# Substitutions in a nanobody against an AsnC/Lrp ligand binding domain

The target is the transcription regulator AsnC/Lrp ligand binding domain-containing protein from Candidatus Bathyarchaeota.

Target sequence: MEQALILGKISHRVPKDIINKFRKIRGVSEANLIFGPYDFYATIQTETKERMGDIAFQIRSIEGVLDSLTCYVVSFSDIRPEATGSGIE

Starting nanobody, numbered sequentially along the chain: QVQLVESGGGSVQAGGSLRLSCAASGTLSGMSAVGWFRQAPGKEREGVAALFLSSGSTYYADSVKGRFTVSLDNAKNTVYLQMNSLKPEDTALYYCAALGKEPLFGSPYRDKFYWGQGTQVTVSA

Backbone model:
């Protein structure tokens, strides 16, 4: 199971219900508006990394989405050569 | 780096057809998706159709499903949009777009889109 976080900007000209459009995309597990340097987040859970690119494209395709970036979720086992027993350092 | 150049836009009566072409001057091998966006007067830009290059699957906006078809000719490095049963609501500036692959780990990666200049499609009632 592959996971990612998408952060994005939306135009002030679109309705607040744009979040419902994100939630209808298969593989989007959660989405909400936020205050900060970005206007929304969407959490992604999919079978493959290739599907994450598809979802990013679909989110960007929604009218009023101005920009996005995709942050892939990683685990410590993905970063370390060994999932356990490497605690020497 | 890729440059995208659209062609095939024009004026047509409702019910007509047009085929848009997007010639890429560079490799598409570094792209995860290619497709089409449009911007109608007074509206924000929206995605119309896309081809996802790793999976081979397609995406279509609900408003164009069954009427529009996206395709890629790898030999010509050209993306097409076949538009059938055109409606006045399809009037817009149509952009070719490609989504680049991003590096792994360590920073939020901006989803890198490459855009063409756009080609105008006008559908009269």
């Amino acid at each position: 199971m592959e996971q990612a976080l998408i952060l994005g900007k939306i135009s002030h000209r679109v309705p607040k219900d744009i979040i419902n459009k994100f939630r209808k995309i298969r593989g989007v597990s959660e989405a909400n508006l936020i205050f900060g340097p970005y206007d929304f987040y969407a959490t992604i859970q999919t079978e493959t990394k290739e599907r994450m690119g598809d979802i990013a494209f679909q989110i960007r395709s929604i009218e009023g989405v101005l920009d996005s970036l995709t942050c892939y979720v990683v685990s410590f086992s993905d970063i370390r050569p060994e999932a356990t027993g490497s605690g020497i350092e | 780096q890729v440059q995208l150049v659209e062609s095939g836009g024009g004026s047509v009566q409702a019910g007509g057809s047009l085929r848009l072409s997007c010639a890429a001057s560079g490799t598409l091998s570094g792209m995860s998706a290619v497709g089409w966006f449009r911007q109608a007067p007074g509206k924000e830009r929206e995605g119309v159709a896309a081809l996802f290059l790793s999976s081979g699957s397609t995406y279509y906006a609900d408003s164009v499903k069954g009427r529009f078809t996206v395709s890629l000719d790898n030999a010509k490095n050209t993306v097409y949009l076949q538009m059938n049963s055109l409606k006045p609501e399809d009037t817009a500036l149509y952009y070719c777009a490609a989504l680049g692959k991003e590096p792994l780990f360590g920073s939020p990666y901006r989803d890198k889109f490459y855009w063409g200049q756009g080609t105008q499609v006008t559908v009269s009632a």

All structures and outcomes here are computed predictions, not experimental measurements.

## Candidate 1: S57N

Problem. The binder's Ser57, in CDR2, has no steady contact with the target. Is any binding penalty predicted from S57N?

Solution. Yes, a penalty is predicted, and the starting design remains the parent sequence. The candidate cannot be placed confidently on the target. Since the serine has no steady contact to lose, the contacts do not explain the result.

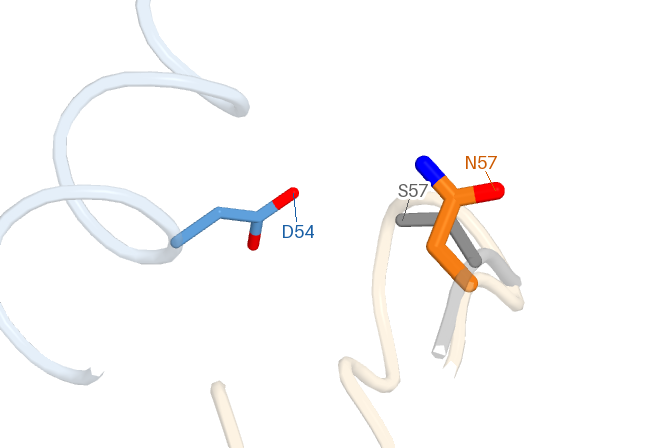
S57N near the target's Asp54, with the old side chain in gray, the new one in orange and target residues in blue. In every panel, a dashed line is a polar contact in that particular model; the text goes by what most predictions agree on, which may be fewer bonds.

## Candidate 2: G30S

Problem. The binder's Gly30, in CDR1, makes no lasting contact with the target. Would G30S be expected to bind better or worse than the parent sequence?

Solution. Neither; predicted binding is about the same, and the substitution is not kept. Ser30 also stays clear of the target, so this position probably has room for a small side chain without benefiting from it.

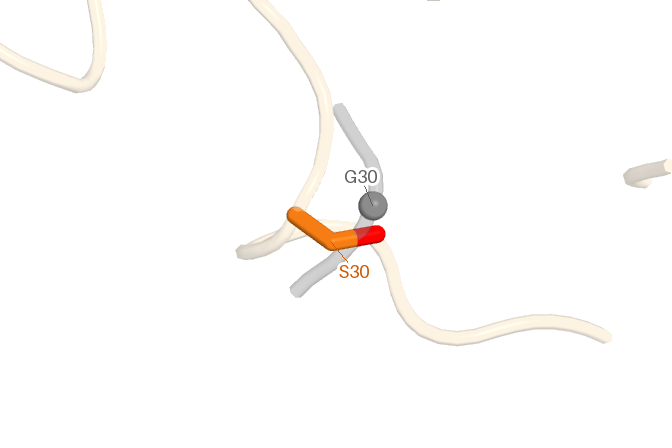
G30S, with no target residue close enough to be drawn.

## Candidate 3: R110T

Problem. The binder's Arg110, in CDR3, only grazes the target's strand residues Ser68 and Leu69. Does R110T weaken or strengthen the predicted association?

Solution. It weakens it in the model, so Arg110 stays. No reliable binding arrangement emerges. Threonine is short, branched and uncharged, and the arginine's reach or charge may matter more than its light contacts suggest.

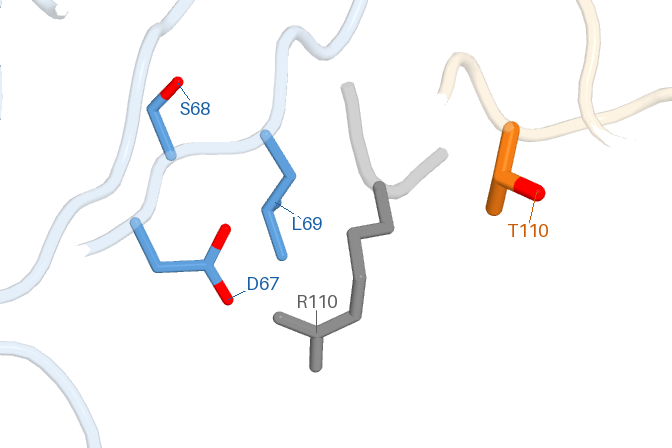
R110T laid onto the parent's pose, beside the target's Asp67, Ser68 and Leu69.

## Candidate 4: D111A

Problem. The binder's Asp111, in CDR3, hydrogen-bonds to the target's Ser68 and Thr70 and packs against these and Leu69. Is D111A predicted to be worse at binding than the parent sequence?

Solution. Yes, it is predicted to be worse and is set aside. Its position on the target is uncertain. Alanine's methyl group cannot form hydrogen bonds and offers little packing in exchange, which probably leaves CDR3 less well attached to the strand.

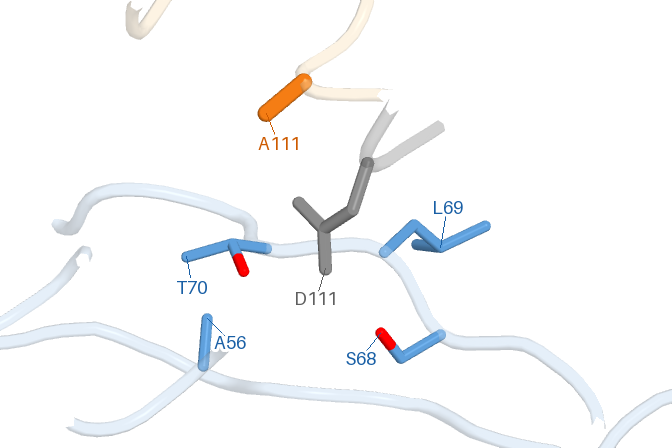
D111A laid onto the parent's pose, with the target's Ala56, Ser68, Leu69 and Thr70.

## Candidate 5: R110E

Problem. R110E reverses the charge of the binder's Arg110, which brushes the target's Ser68 and Leu69. Could this cost the binder some of its modelled grip?

Solution. Yes, the modelled grip loosens, and the parent sequence stands. The complex cannot be modelled with confidence. The target's Asp67 lies nearby and might repel a glutamate, but neutral threonine also does poorly, so losing arginine may be the main cost.

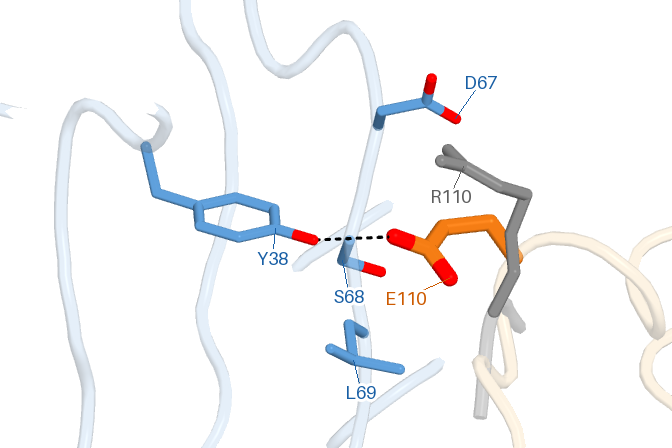
R110E with the target's Tyr38, Asp67, Ser68 and Leu69.

## Candidate 6: D111Q

Problem. The binder's Asp111 hydrogen-bonds to the target's Ser68 and Thr70, and D111Q puts a longer, neutral amide there. Does that leave the target more firmly bound in the prediction?

Solution. No, it is predicted to be bound less firmly, and Asp111 stays. There is no dependable pose to inspect. Glutamine can form hydrogen bonds, but its extra methylene may carry the polar end past the partners that aspartate reaches.

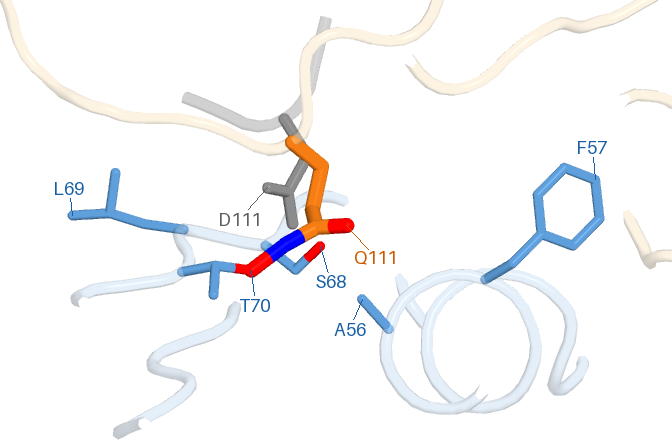
D111Q with the target's Ala56, Phe57, Ser68, Leu69 and Thr70.

## Candidate 7: D111L

Problem. D111L replaces the binder's Asp111, hydrogen-bonded to the target's Ser68 and Thr70, with a hydrophobic residue of similar shape. Is a binding penalty expected?

Solution. None is predicted, and no bonus either, so the parent sequence is unchanged. The binder shifts, and Leu111 packs against the target's Thr70 and Tyr72. The binder's Tyr109 now meets the target's Tyr72 and its Trp115 meets the target's Arg60, while its Tyr59 leaves the target's Ser61. The new packing seems to compensate for the lost hydrogen bonds.

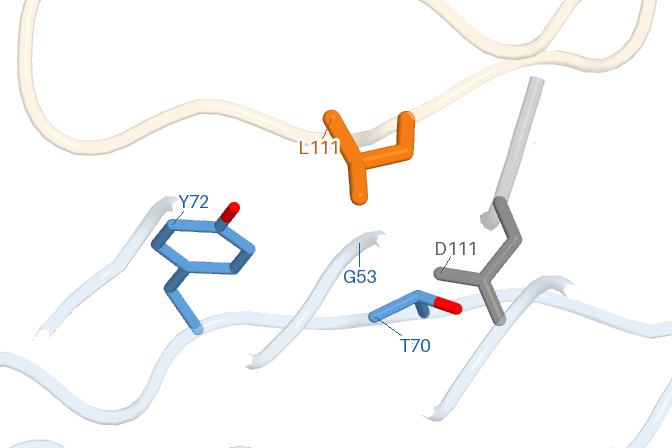
D111L with the old binder laid onto the new pose, beside the target's Gly53, Thr70 and Tyr72.

## Candidate 8: F113D

Problem. The binder's Phe113, in CDR3, rests against Phe57 and Arg60 on a target helix. Would F113D be expected to bind better or worse than the parent sequence?

Solution. Neither; the prediction is about the same, and the substitution is not adopted. However, the candidate has no trustworthy pose, so the tie is weak evidence that the ring is dispensable, and no contacts can account for it.

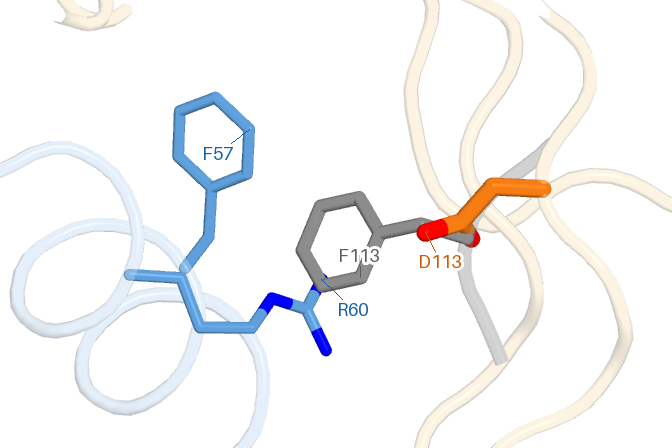
F113D with the target's Phe57 and Arg60.

## Candidate 9: S55Y

Problem. The binder's Ser55, in CDR2, makes only glancing contact with the target's helical Asp54. Does S55Y weaken or strengthen the modelled association?

Solution. It weakens the modelled association and is dropped. The binder finds no convincing placement. A bulky aromatic ring may be hard to accommodate beside this highly charged stretch of the target's helix.

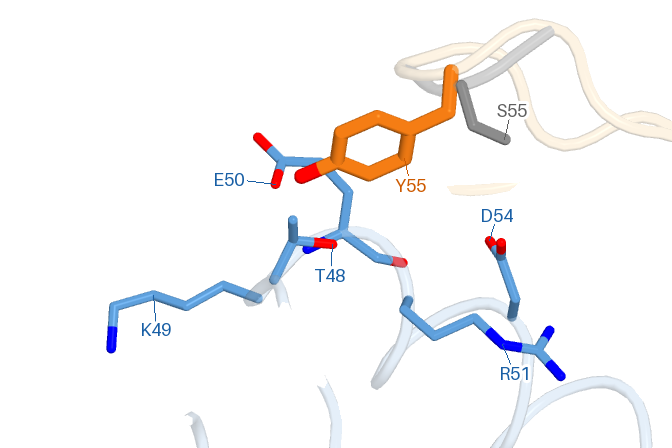
S55Y laid onto the parent's pose, near the target's Thr48, Lys49, Glu50, Arg51 and Asp54.

## Candidate 10: F52L

Problem. The binder's Phe52, in CDR2, lies against the target's Asp54, Phe57 and Gln58. Is F52L predicted to bind worse than the parent sequence?

Solution. Yes, predicted binding is worse, and Phe52 stays. The pose becomes uncertain. Leucine is hydrophobic too, but it probably cannot reproduce the fit of a flat ring across the helix.

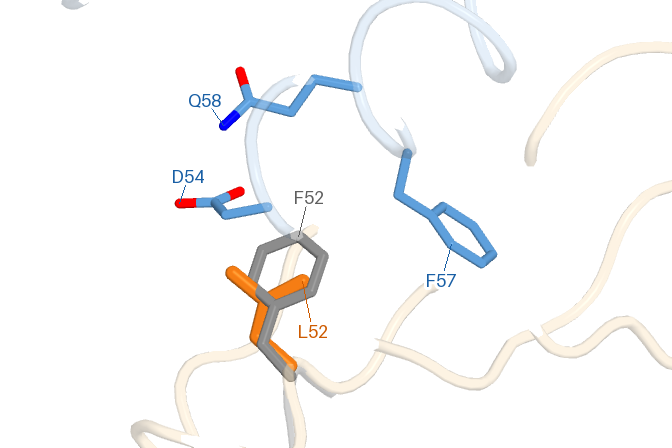
F52L with the target's Asp54, Phe57 and Gln58.

## Candidate 11: R110F

Problem. R110F puts an aromatic ring where the binder's Arg110 lightly touches the target's Ser68 and Leu69. Could it loosen the predicted grip?

Solution. Yes, the predicted grip loosens, and the candidate is discarded. No well-defined complex results. Phenylalanine keeps much of arginine's bulk, so size alone is apparently not what this position needs.

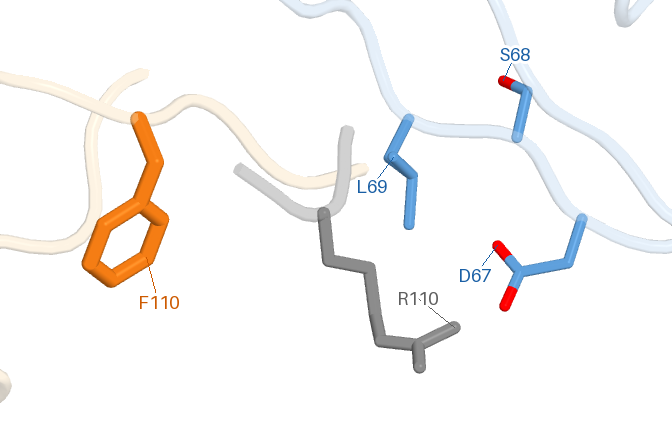
R110F laid onto the parent's pose, beside the target's Asp67, Ser68 and Leu69.

## Candidate 12: D111G

Problem. D111G removes the side chain of the binder's Asp111, which sits against the target's Ser68, Leu69 and Thr70. Is the target expected to be held more firmly than by the parent sequence?

Solution. No, less firmly, according to the prediction, and the parent sequence stands. The placement is again unreliable. Glycine offers neither aspartate's polar group nor leucine's packing, and it may also make the loop more flexible.

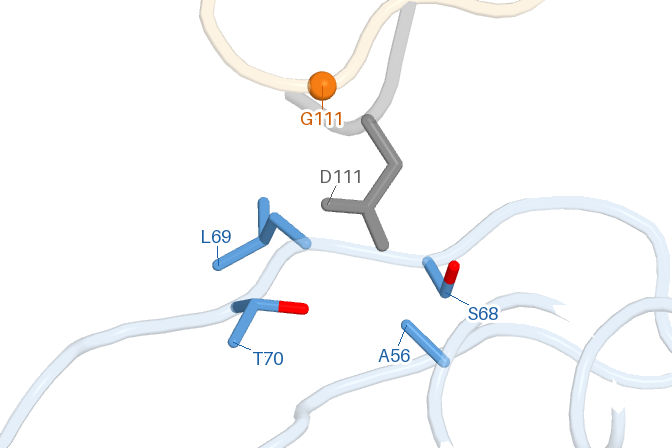
D111G laid onto the parent's pose, with the target's Ala56, Ser68, Leu69 and Thr70.

## Candidate 13: A33G

Problem. The binder's Ala33, in CDR1, packs against the target's Phe57. Does the model show any binding penalty from A33G?

Solution. Yes, it shows a penalty, so Ala33 is retained. The candidate lacks a credible pose. The methyl group probably helps to enclose the target's Phe57, and removing it could leave a gap or loosen the binder's backbone.

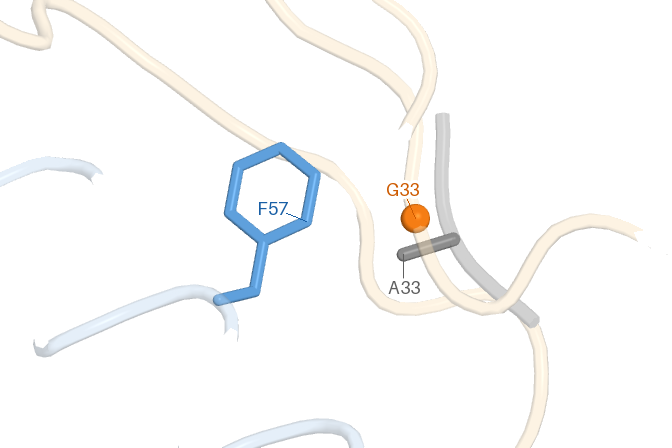
A33G with the target's Phe57.

## Candidate 14: R110I

Problem. R110I places a branched hydrophobic residue where the binder's Arg110 skims the target's Ser68 and Leu69. Would predicted binding be better or worse?

Solution. It is predicted to be worse than for the parent sequence, which is kept. No pose can be trusted. Polar, acidic, aromatic and aliphatic replacements all lose ground, suggesting a role for arginine's long, positive side chain that its contacts do not reveal.

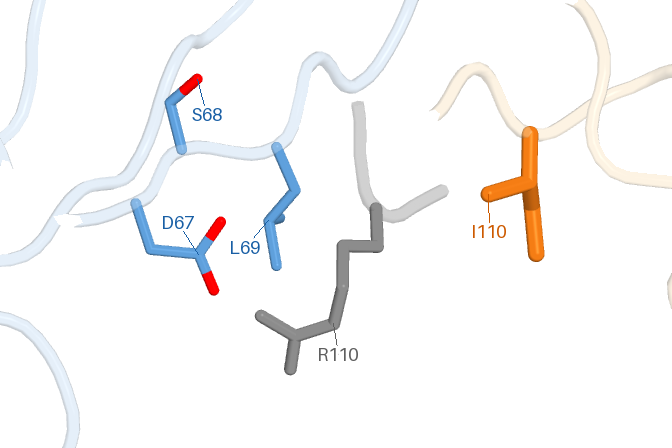
R110I laid onto the parent's pose, beside the target's Asp67, Ser68 and Leu69.

## Candidate 15: F52Y

Problem. F52Y adds a hydroxyl to the binder's Phe52, which covers the target's Asp54, Phe57 and Gln58. Does it weaken or strengthen the computed association?

Solution. The computed association weakens, and Phe52 remains. The model settles on no clear arrangement. The hydroxyl may crowd the helix or be buried without a partner; together with F52L, this suggests a site fitted closely to phenylalanine.

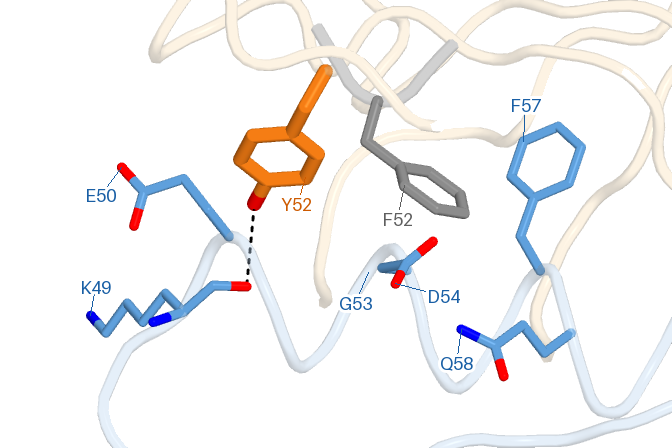
F52Y with nearby target residues, including Asp54, Phe57 and Gln58.

## Candidate 16: P108V

Problem. The binder's Pro108, in CDR3, has no steady contact with the target. Is P108V predicted to be worse at binding than the parent sequence?

Solution. No, it is predicted to be far better, and it becomes the parent sequence. Val108 packs against the target's Leu69 and Cys71. The binder's neighboring Ser107 now packs on the target's Tyr72 and hydrogen-bonds to its backbone through both main chain and side chain.

Proline restricts the backbone and has no amide hydrogen, whereas valine favors an extended shape. The substitution probably lets CDR3 lie along the target's strand while also supplying a hydrophobic contact.

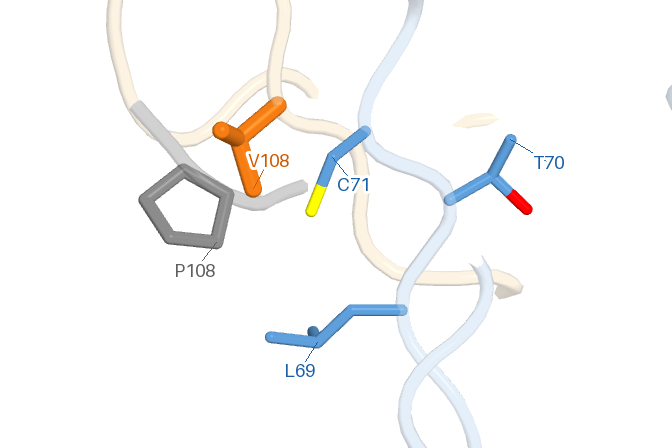
P108V with the target's Leu69, Thr70 and Cys71.

## Candidate 17: S55D

Problem. In the parent sequence, now carrying P108V, the binder's Ser55 just brushes the target's Asp54. Could S55D cost some of the predicted grip?

Solution. No, the predicted grip tightens, and P108V+S55D becomes the parent sequence. Asp55 forms a salt bridge with the target's Arg51, although it also sits near the like charge of the target's Asp54. The attraction appears to outweigh the repulsion, and a compact acid can pair with arginine in a way that tyrosine cannot.

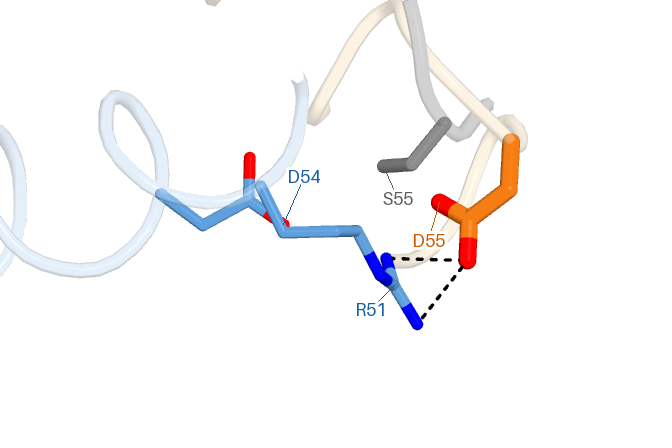
S55D with the target's Arg51 and Asp54.

## Candidate 18: F113D

Problem. The binder's Phe113 still packs against the target's Phe57 and Arg60. Made on P108V+S55D, does F113D leave the target more firmly bound in the model?

Solution. No, far less firmly in the model, and Phe113 is kept. The binder's Asp113 and Asp111 form salt bridges with the target's Arg60, Asp111 also packs against it, and the binder's Tyr59 reaches the target's Phe57. But the ring's packing is gone, the binder's Ala33 loses the target's Phe57, and its Phe37 loses the target's Arg60 and Ser61.

The charge pairs apparently cannot replace this packing along the helix. The earlier tie for F113D came without a reliable pose and against a weaker predicted binder, which may have hidden the cost.

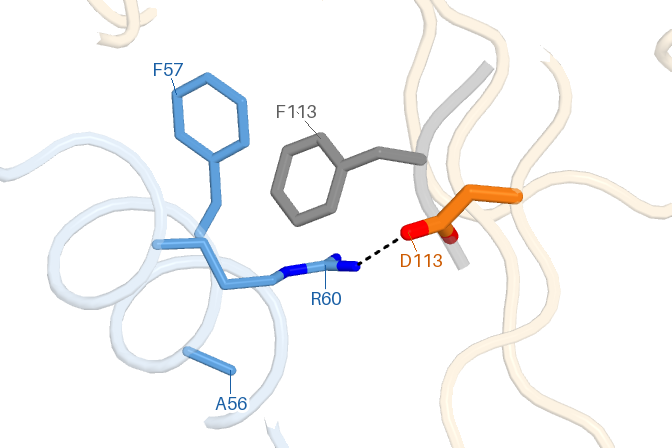
F113D with the target's Ala56, Phe57 and Arg60.

## Candidate 19: D111N

Problem. In the parent sequence, the binder's Asp111 packs against the target's Ala56, Ser68 and Leu69. It hydrogen-bonds to Ser68 and Thr70 and also pairs backbone to backbone with Ser68. Is any binding penalty predicted from D111N?

Solution. None; a bonus is predicted, and the substitution is kept. Asn111 preserves those hydrogen bonds and the packing on the target's Ala56 and Ser68, though not on Leu69. The binder's Tyr109 gains packing on the target's Thr70, while its Ser107 loses the side-chain hydrogen bond to the target's Tyr72.

Asparagine has aspartate's reach without its charge, so it probably satisfies the same partners at a lower cost of shedding water. The other replacements at this position were made before P108V, so comparisons with them are indirect.

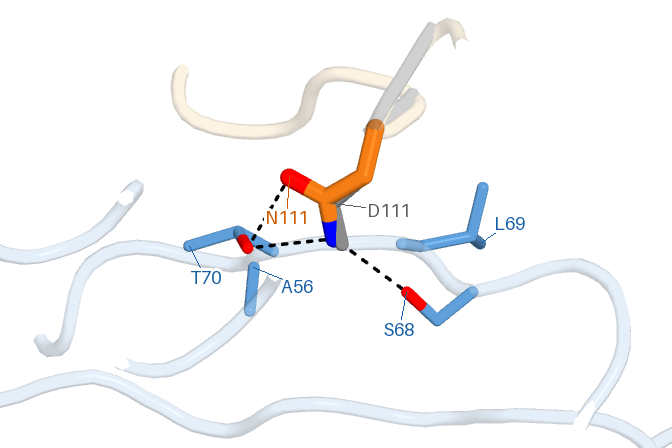
D111N with the target's Ala56, Ser68, Leu69 and Thr70.

## The design with P108V+S55D+D111N

The best design carries P108V+S55D+D111N. It is predicted to bind far better than the starting nanobody, and its interface is modelled with confidence.

Final sequence: QVQLVESGGGSVQAGGSLRLSCAASGTLSGMSAVGWFRQAPGKEREGVAALFLSDGSTYYADSVKGRFTVSLDNAKNTVYLQMNSLKPEDTALYYCAALGKEPLFGSVYRNKFYWGQGTQVTVSA

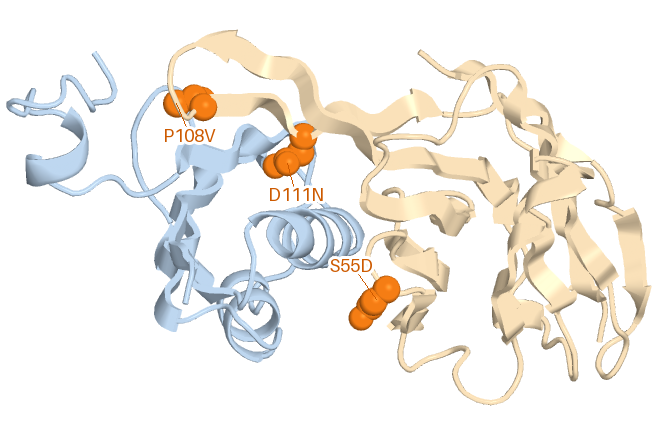
The whole final complex, with the target in pale blue, the binder in pale orange and the side chains at P108V, S55D and D111N as orange spheres.

## What this target wants from a binder

The predictions favor close hydrophobic packing around the target's helical Phe57, supplied by the binder's Ala33, Phe37, Ala50, Phe52, Leu99 and Phe113. Of those varied, position 33 does better with its methyl group, and positions 52 and 113 are best left as phenylalanine. Nearby, a short acid at binder position 55 suits the target's Arg51.

They also favor a CDR3 that runs along the target's strand from Ser68 to Tyr72, with backbone hydrogen bonds from the binder's Ser107, Tyr109 and Asn111. Binder position 108 benefits from valine against the target's Leu69 and Cys71, position 110 prefers arginine to every replacement tried, and position 111 does best with a short, neutral amide. The binder's framework residues Glu44, Glu46 and Gly47 also meet the target, around Ser11, Ser61, Glu63 and Gly64, but their importance is untested.

In the binder, the predictions argue against proline at 108, tyrosine at 55, asparagine at 57, and a very small residue or glutamine at 111. They also argue against trading the aromatic packing of Phe113 for a salt bridge to the target's Arg60.